Student: How does a small binder grip a site where hydrophobic side chains lie among charged ones and exposed backbone? It has to cover the greasy surface without leaving buried polar groups unpartnered. The target here is a two-component system response regulator from Pseudomonas.

Target sequence: MSDTKIIAIVDDDESVRLALDGLLRSNGYSVRLYANAEAFLDSDAPRTTACLISDIQMPGLTGIQLYETLHADGVSLPVIFITGYPGPPPSIDPALPPPIAFFPKPFSCAQLMACLADVLGR

Starting minibinder, 68 residues: SLLERFFLMIKPHIERLFPGLSPRKTRKYIVKQMYVFFTEDEIRDYFKANDQDMYEALLVVAEERRNQ

Tutor: Every structure and binding effect we discuss is predicted by computation, not measured in a laboratory. Two binder helices face the target's helix from E14 to S26 and its stretch from P106 to A110. We compare each variant with the reference, meaning the best design so far, initially the starting one.

Student: Binder V36, in helix 2, rests against target S15, V16, A19 and F107, and shares a backbone hydrogen bond with F107. How does V36Y stack up against the reference?

Tutor: Far behind it in predicted binding, with no reliable bound structure. A tyrosine ring is probably too bulky where the two backbones come so close.

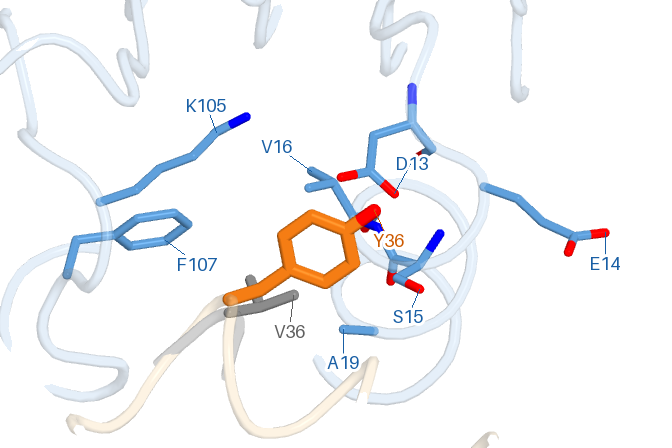
V36Y laid onto the reference pose, with the old side chain gray, the new one orange and target residues, including V16, A19 and F107, blue. Each close-up shows one of several predicted models, with close polar atoms joined by dashes; a bond that most other predictions lack is treated as absent in the text.

Student: Binder H13, in helix 1, lies against target D21 and G22, hydrogen bonding to D21 and the G22 backbone. What happens with H13R?

Tutor: Predicted binding stays about the same, so the reference stands. Arginine forms a salt bridge with D21 and still touches G22, but approaches target R25. Attraction and repulsion may roughly cancel.

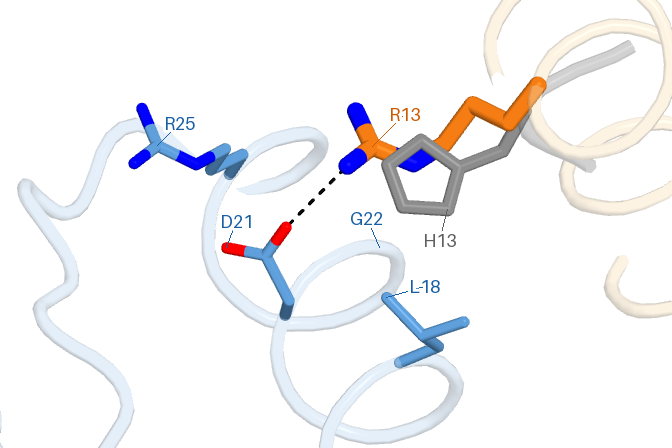
H13R beside target D21, G22 and R25.

Student: Binder M9, in helix 1, covers target G22, L23 and S26, while the binder's loop residue F18 touches target L18. Suppose M9A+F18Y were introduced?

Tutor: Binding is predicted to weaken, and the pose is uncertain. Alanine may leave methionine's patch uncovered, though either substitution could be responsible.

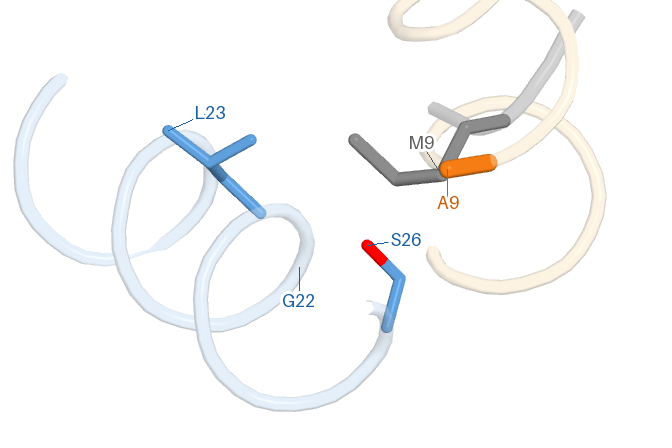
M9A with target G22, L23 and S26.

Student: Binder F6, in helix 1, grazes target A19 and C109. Binder F37, in helix 2, nestles among target A19, L20, L23, F107 and C109. Does F6I+F37K push affinity up or down?

Tutor: Sharply down in the prediction, with no dependable pose. Burying lysine's charge in a hydrophobic pocket is a plausible cost, but the pair doesn't isolate it.

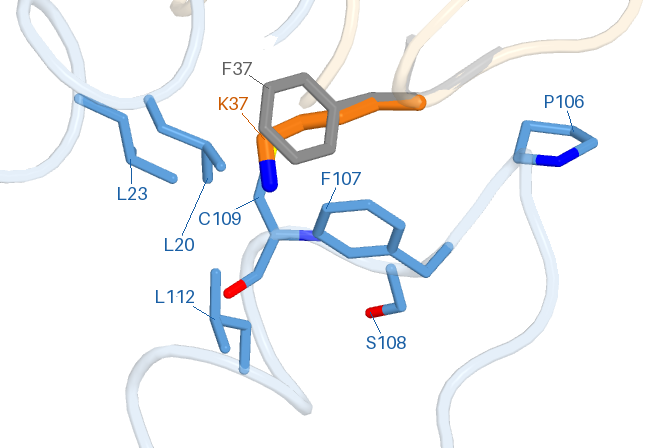
F37K laid onto the reference pose, among target L20, L23, F107 and C109.

Student: How does M9W+H13V compare? It changes the binder's methionine over target G22, L23 and S26, and its histidine bonded to D21 and G22.

Tutor: It is predicted to trail badly and cannot be placed confidently. Tryptophan may crowd the target helix, and valine's side chain cannot hydrogen bond. Either could matter.

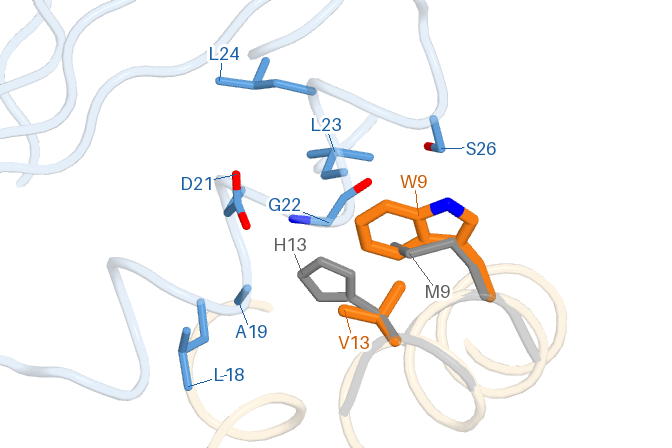
M9W+H13V laid onto the reference pose, near target D21, G22, L23 and S26.

Student: What happens with F37W alone, which changes the binder's ring beside target L20, L23 and F107?

Tutor: Predicted binding decreases greatly, and no convincing complex emerges. Being aromatic is evidently not enough, and the pocket probably suits phenylalanine's size and shape.

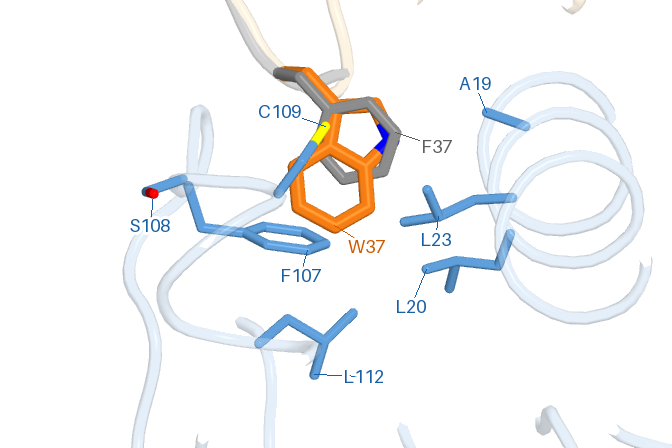
F37W laid onto the reference pose, among target A19, L20, L23 and F107.

Student: Binder L17, in helix 1, brushes target L18, and binder V36 sits against target V16 and F107. Suppose we make L17I+V36Y?

Tutor: Binding is expected to weaken greatly, with the pose unresolved. V36Y does that alone, so we learn little about L17I beyond its offering no rescue.

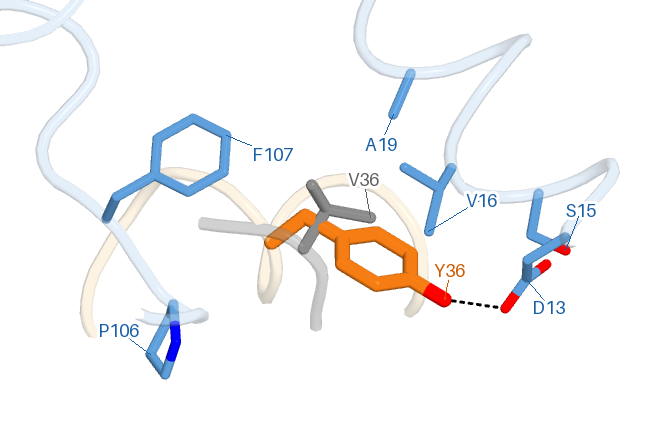
V36Y near target S15, V16, A19 and F107.

Student: Binder I10, in helix 1, lightly touches target L18, A19 and G22, while binder F37 occupies the hydrophobic pocket. Which way does I10L+F37Y move affinity?

Tutor: Far down, as computed, without a trustworthy pose. Tyrosine's hydroxyl might be buried without a partner, although I10L could contribute too.

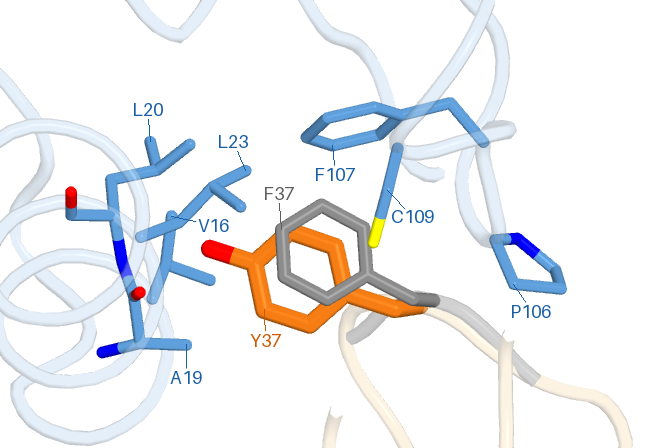
F37Y laid onto the reference pose, near target L20, L23, F107 and C109.

Student: How does F18D+F37A stack up, replacing the binder's rings on target L18 and in that pocket?

Tutor: Far behind in predicted binding, with no clear placement. Aspartate likely suits a leucine neighbor poorly, and alanine would leave the pocket mostly empty, but their effects can't be separated.

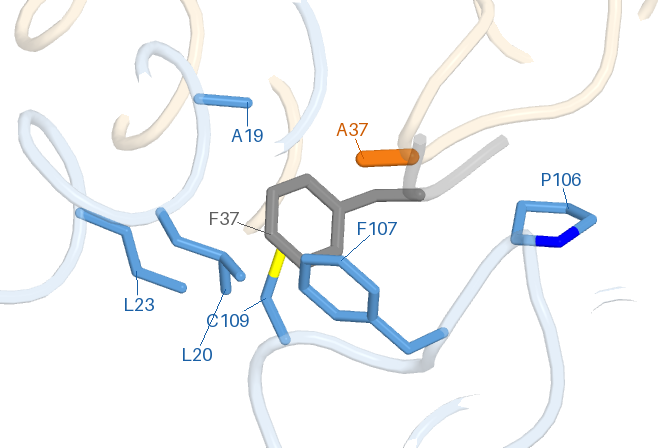
F37A with target A19, L20, L23 and F107.

Student: Binder F38, in a loop, only skims target P106. What happens with F38V?

Tutor: Predicted binding falls steeply, and the complex becomes uncertain. So slight a contact doesn't explain that. Perhaps the ring supports the binder's own structure next to F37.

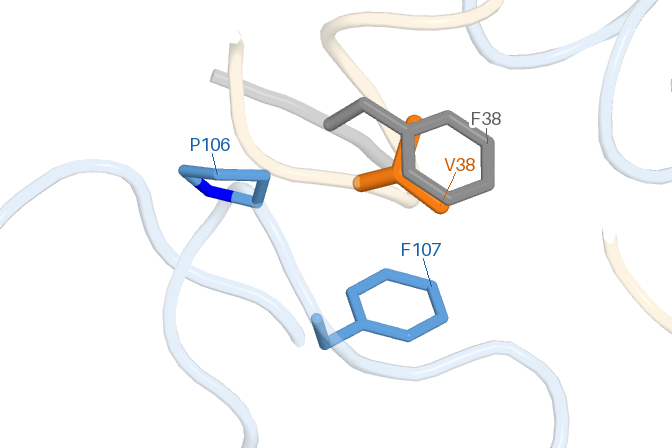
F38V beside target P106 and F107.

Student: Binder Q33, in helix 2, touches target S15 and hydrogen bonds to the backbone of target A19. Suppose Q33Y were introduced?

Tutor: Modelled binding would weaken greatly, with no credible pose. There may be too little room between the helices for a rigid ring.

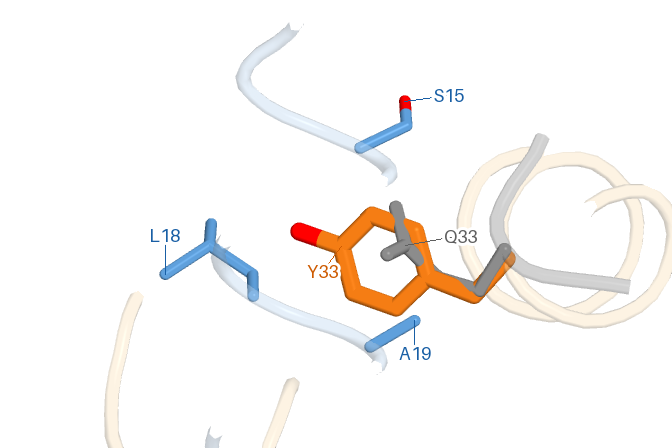
Q33Y with target S15, L18 and A19.

Student: Back at binder M9, which lies over target G22, L23 and S26, does M9N push affinity up or down?

Tutor: Down, by a large predicted margin, and the bound arrangement is unclear. Asparagine is shorter and polar, so it probably covers this patch poorly. Methionine's flexible, nonpolar chain seems better able to follow the surface of the target helix.

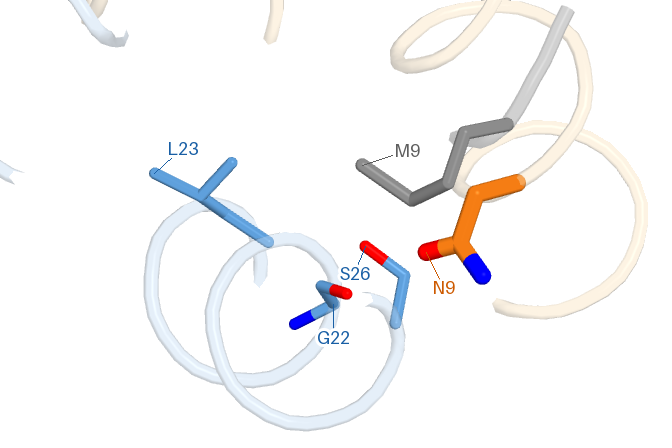
M9N with target G22, L23 and S26.

Student: How does Q33A, replacing the binder's glutamine against target S15 and A19, stack up against the reference?

Tutor: Far ahead in predicted binding, and it becomes the reference. Alanine sits on target A19. Binder Y29 gains packing against target E14, while binder V36 loses touch with target S15. A small, helix-favoring residue probably lets the helices fit together better, outweighing the lost hydrogen bond. That also fits the Q33Y result.

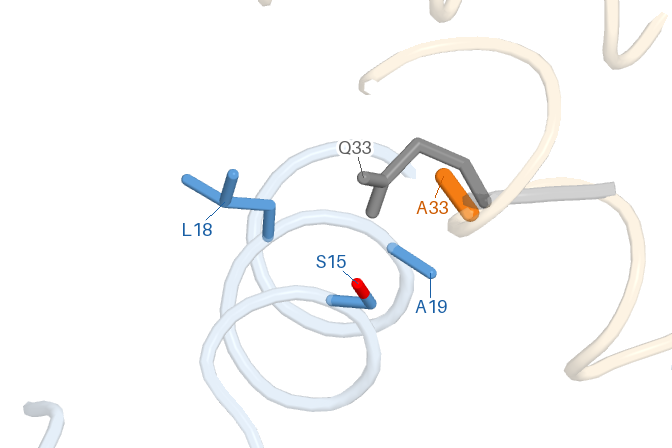
Q33A with target S15, L18 and A19.

Student: With A33 in place, binder L2 in helix 1 has no consistent target contact. Binder Y29 in helix 2 hydrogen bonds to target E14 and leans on E14 and L18. What happens with L2E+Y29K?

Tutor: Predicted binding increases, so both substitutions join Q33A in the reference. Binder E2 hydrogen bonds to the backbone of target A110, and binder K29 forms a salt bridge with target E14. Each seems to give a polar group on the target a complementary partner, but neither can take the credit alone.

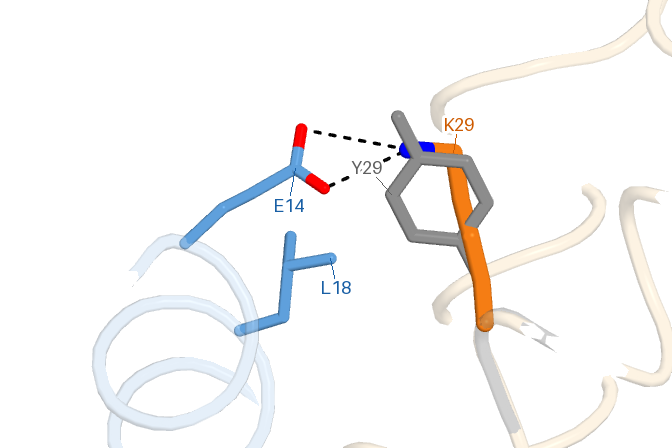
Y29K beside target E14 and L18.

Student: In this reference, binder F6 rests on target A19, and binder F37 still contacts target A19, L20, L23, F107 and C109. Suppose F6M+F37I were introduced?

Tutor: Binding is expected to weaken greatly. Methionine reaches target L23 and C109, but isoleucine keeps only C109, and binder E2 loses its bond to target A110. An underfilled pocket is a likely cause, though F6M may share the blame.

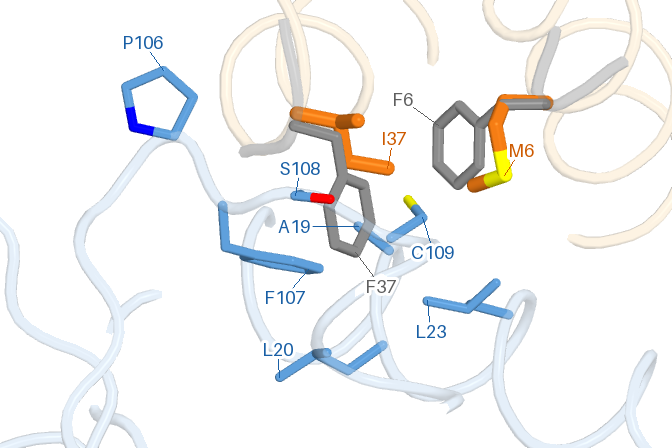
F6M+F37I among target A19, L20, L23, F107 and C109.

Student: Binder L17 makes glancing contact with target L18 and D21. Does L17E push affinity up or down?

Tutor: Neither direction, by prediction, so the reference keeps leucine. Glutamate lands near the like charge of target D21. This position may be exposed enough for water to soften the repulsion, and it has little packing to lose.

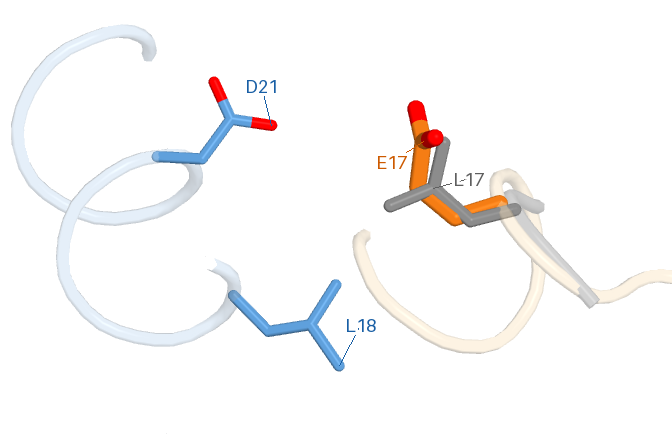
L17E beside target L18 and D21.

Student: How does H13Q+F37W compare? It changes the binder's histidine on target D21 and G22, along with its phenylalanine in the pocket.

Tutor: Far behind the reference in computed binding. Glutamine keeps a hydrogen bond to D21, but loses histidine's packing and its bond to the G22 backbone. Binder E2 also lets go of target A110. Tryptophan touches the same residues as phenylalanine, yet touching need not mean fitting comfortably. Since F37W alone sets the starting design far back, it probably contributes here too.

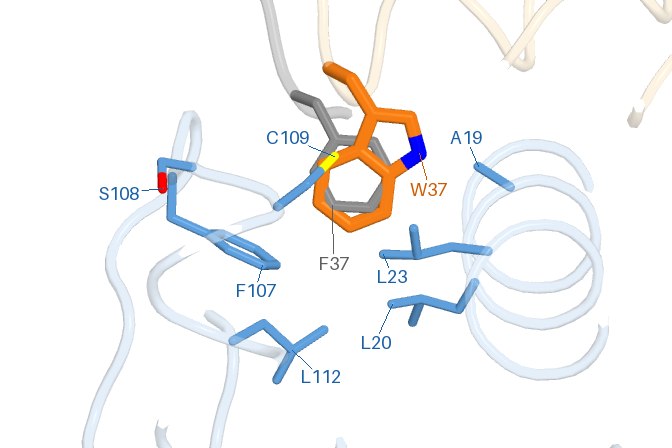
F37W among target A19, L20, L23, F107 and C109.

Student: What happens with F6L+F37V, replacing the binder's rings on target A19 and in the pocket?

Tutor: Predicted binding decreases sharply. Leucine makes no lasting contact, and valine reaches only target F107 and C109. Binder I10 picks up target A19 and binder V36 picks up target S15, while the bond from binder E2 to target A110 disappears. Valine is probably too short to fill the pocket, although the two substitutions aren't separated.

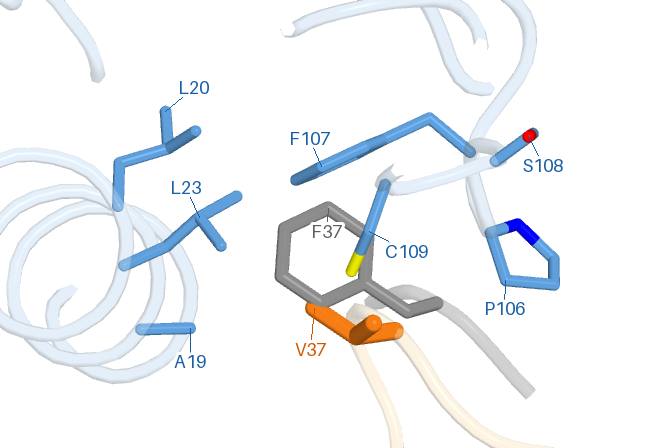
F37V among target A19, L20, L23, F107 and C109.

Student: Which design comes out best overall?

Tutor: The one carrying L2E+Y29K+Q33A. It is predicted to bind far better than the start, and its interface is modelled with confidence.

Final sequence: SELERFFLMIKPHIERLFPGLSPRKTRKKIVKAMYVFFTEDEIRDYFKANDQDMYEALLVVAEERRNQ

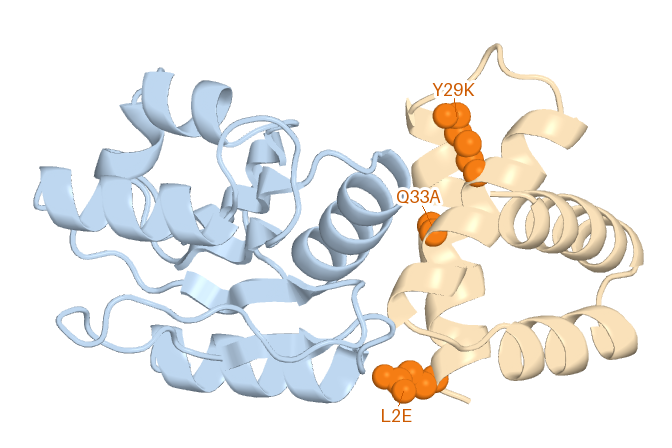
The whole final complex, with the target pale blue, the binder pale orange and the side chains from L2E+Y29K+Q33A as orange spheres.

Student: So what does this target want from a binder?

Tutor: The predictions favor a closely fitted hydrophobic center. Binder F37 fills the pocket lined by target A19, L20, L23, F107 and C109, with a compact V36 beside it where the backbones hydrogen bond. Position 33 does best with a small alanine facing target A19. Flexible, nonpolar M9 covers target G22, L23 and S26, and binder F38 is worth keeping despite its slight contact. Binder F6 and F18 add packing, though neither is varied alone.

Around that center, the predictions favor polar partners: histidine at binder position 13 for target D21, with arginine about as good, and binder E2 and K29, as a pair, for the target's A110 backbone and E14. Binder position 17 tolerates glutamate.

They argue against tyrosine at binder positions 33 and 36, asparagine at 9 and valine at 38. They also argue against replacing F37, since every variant that does so, whether with something larger, smaller or charged, is predicted to bind far more weakly, though only tryptophan is examined on its own.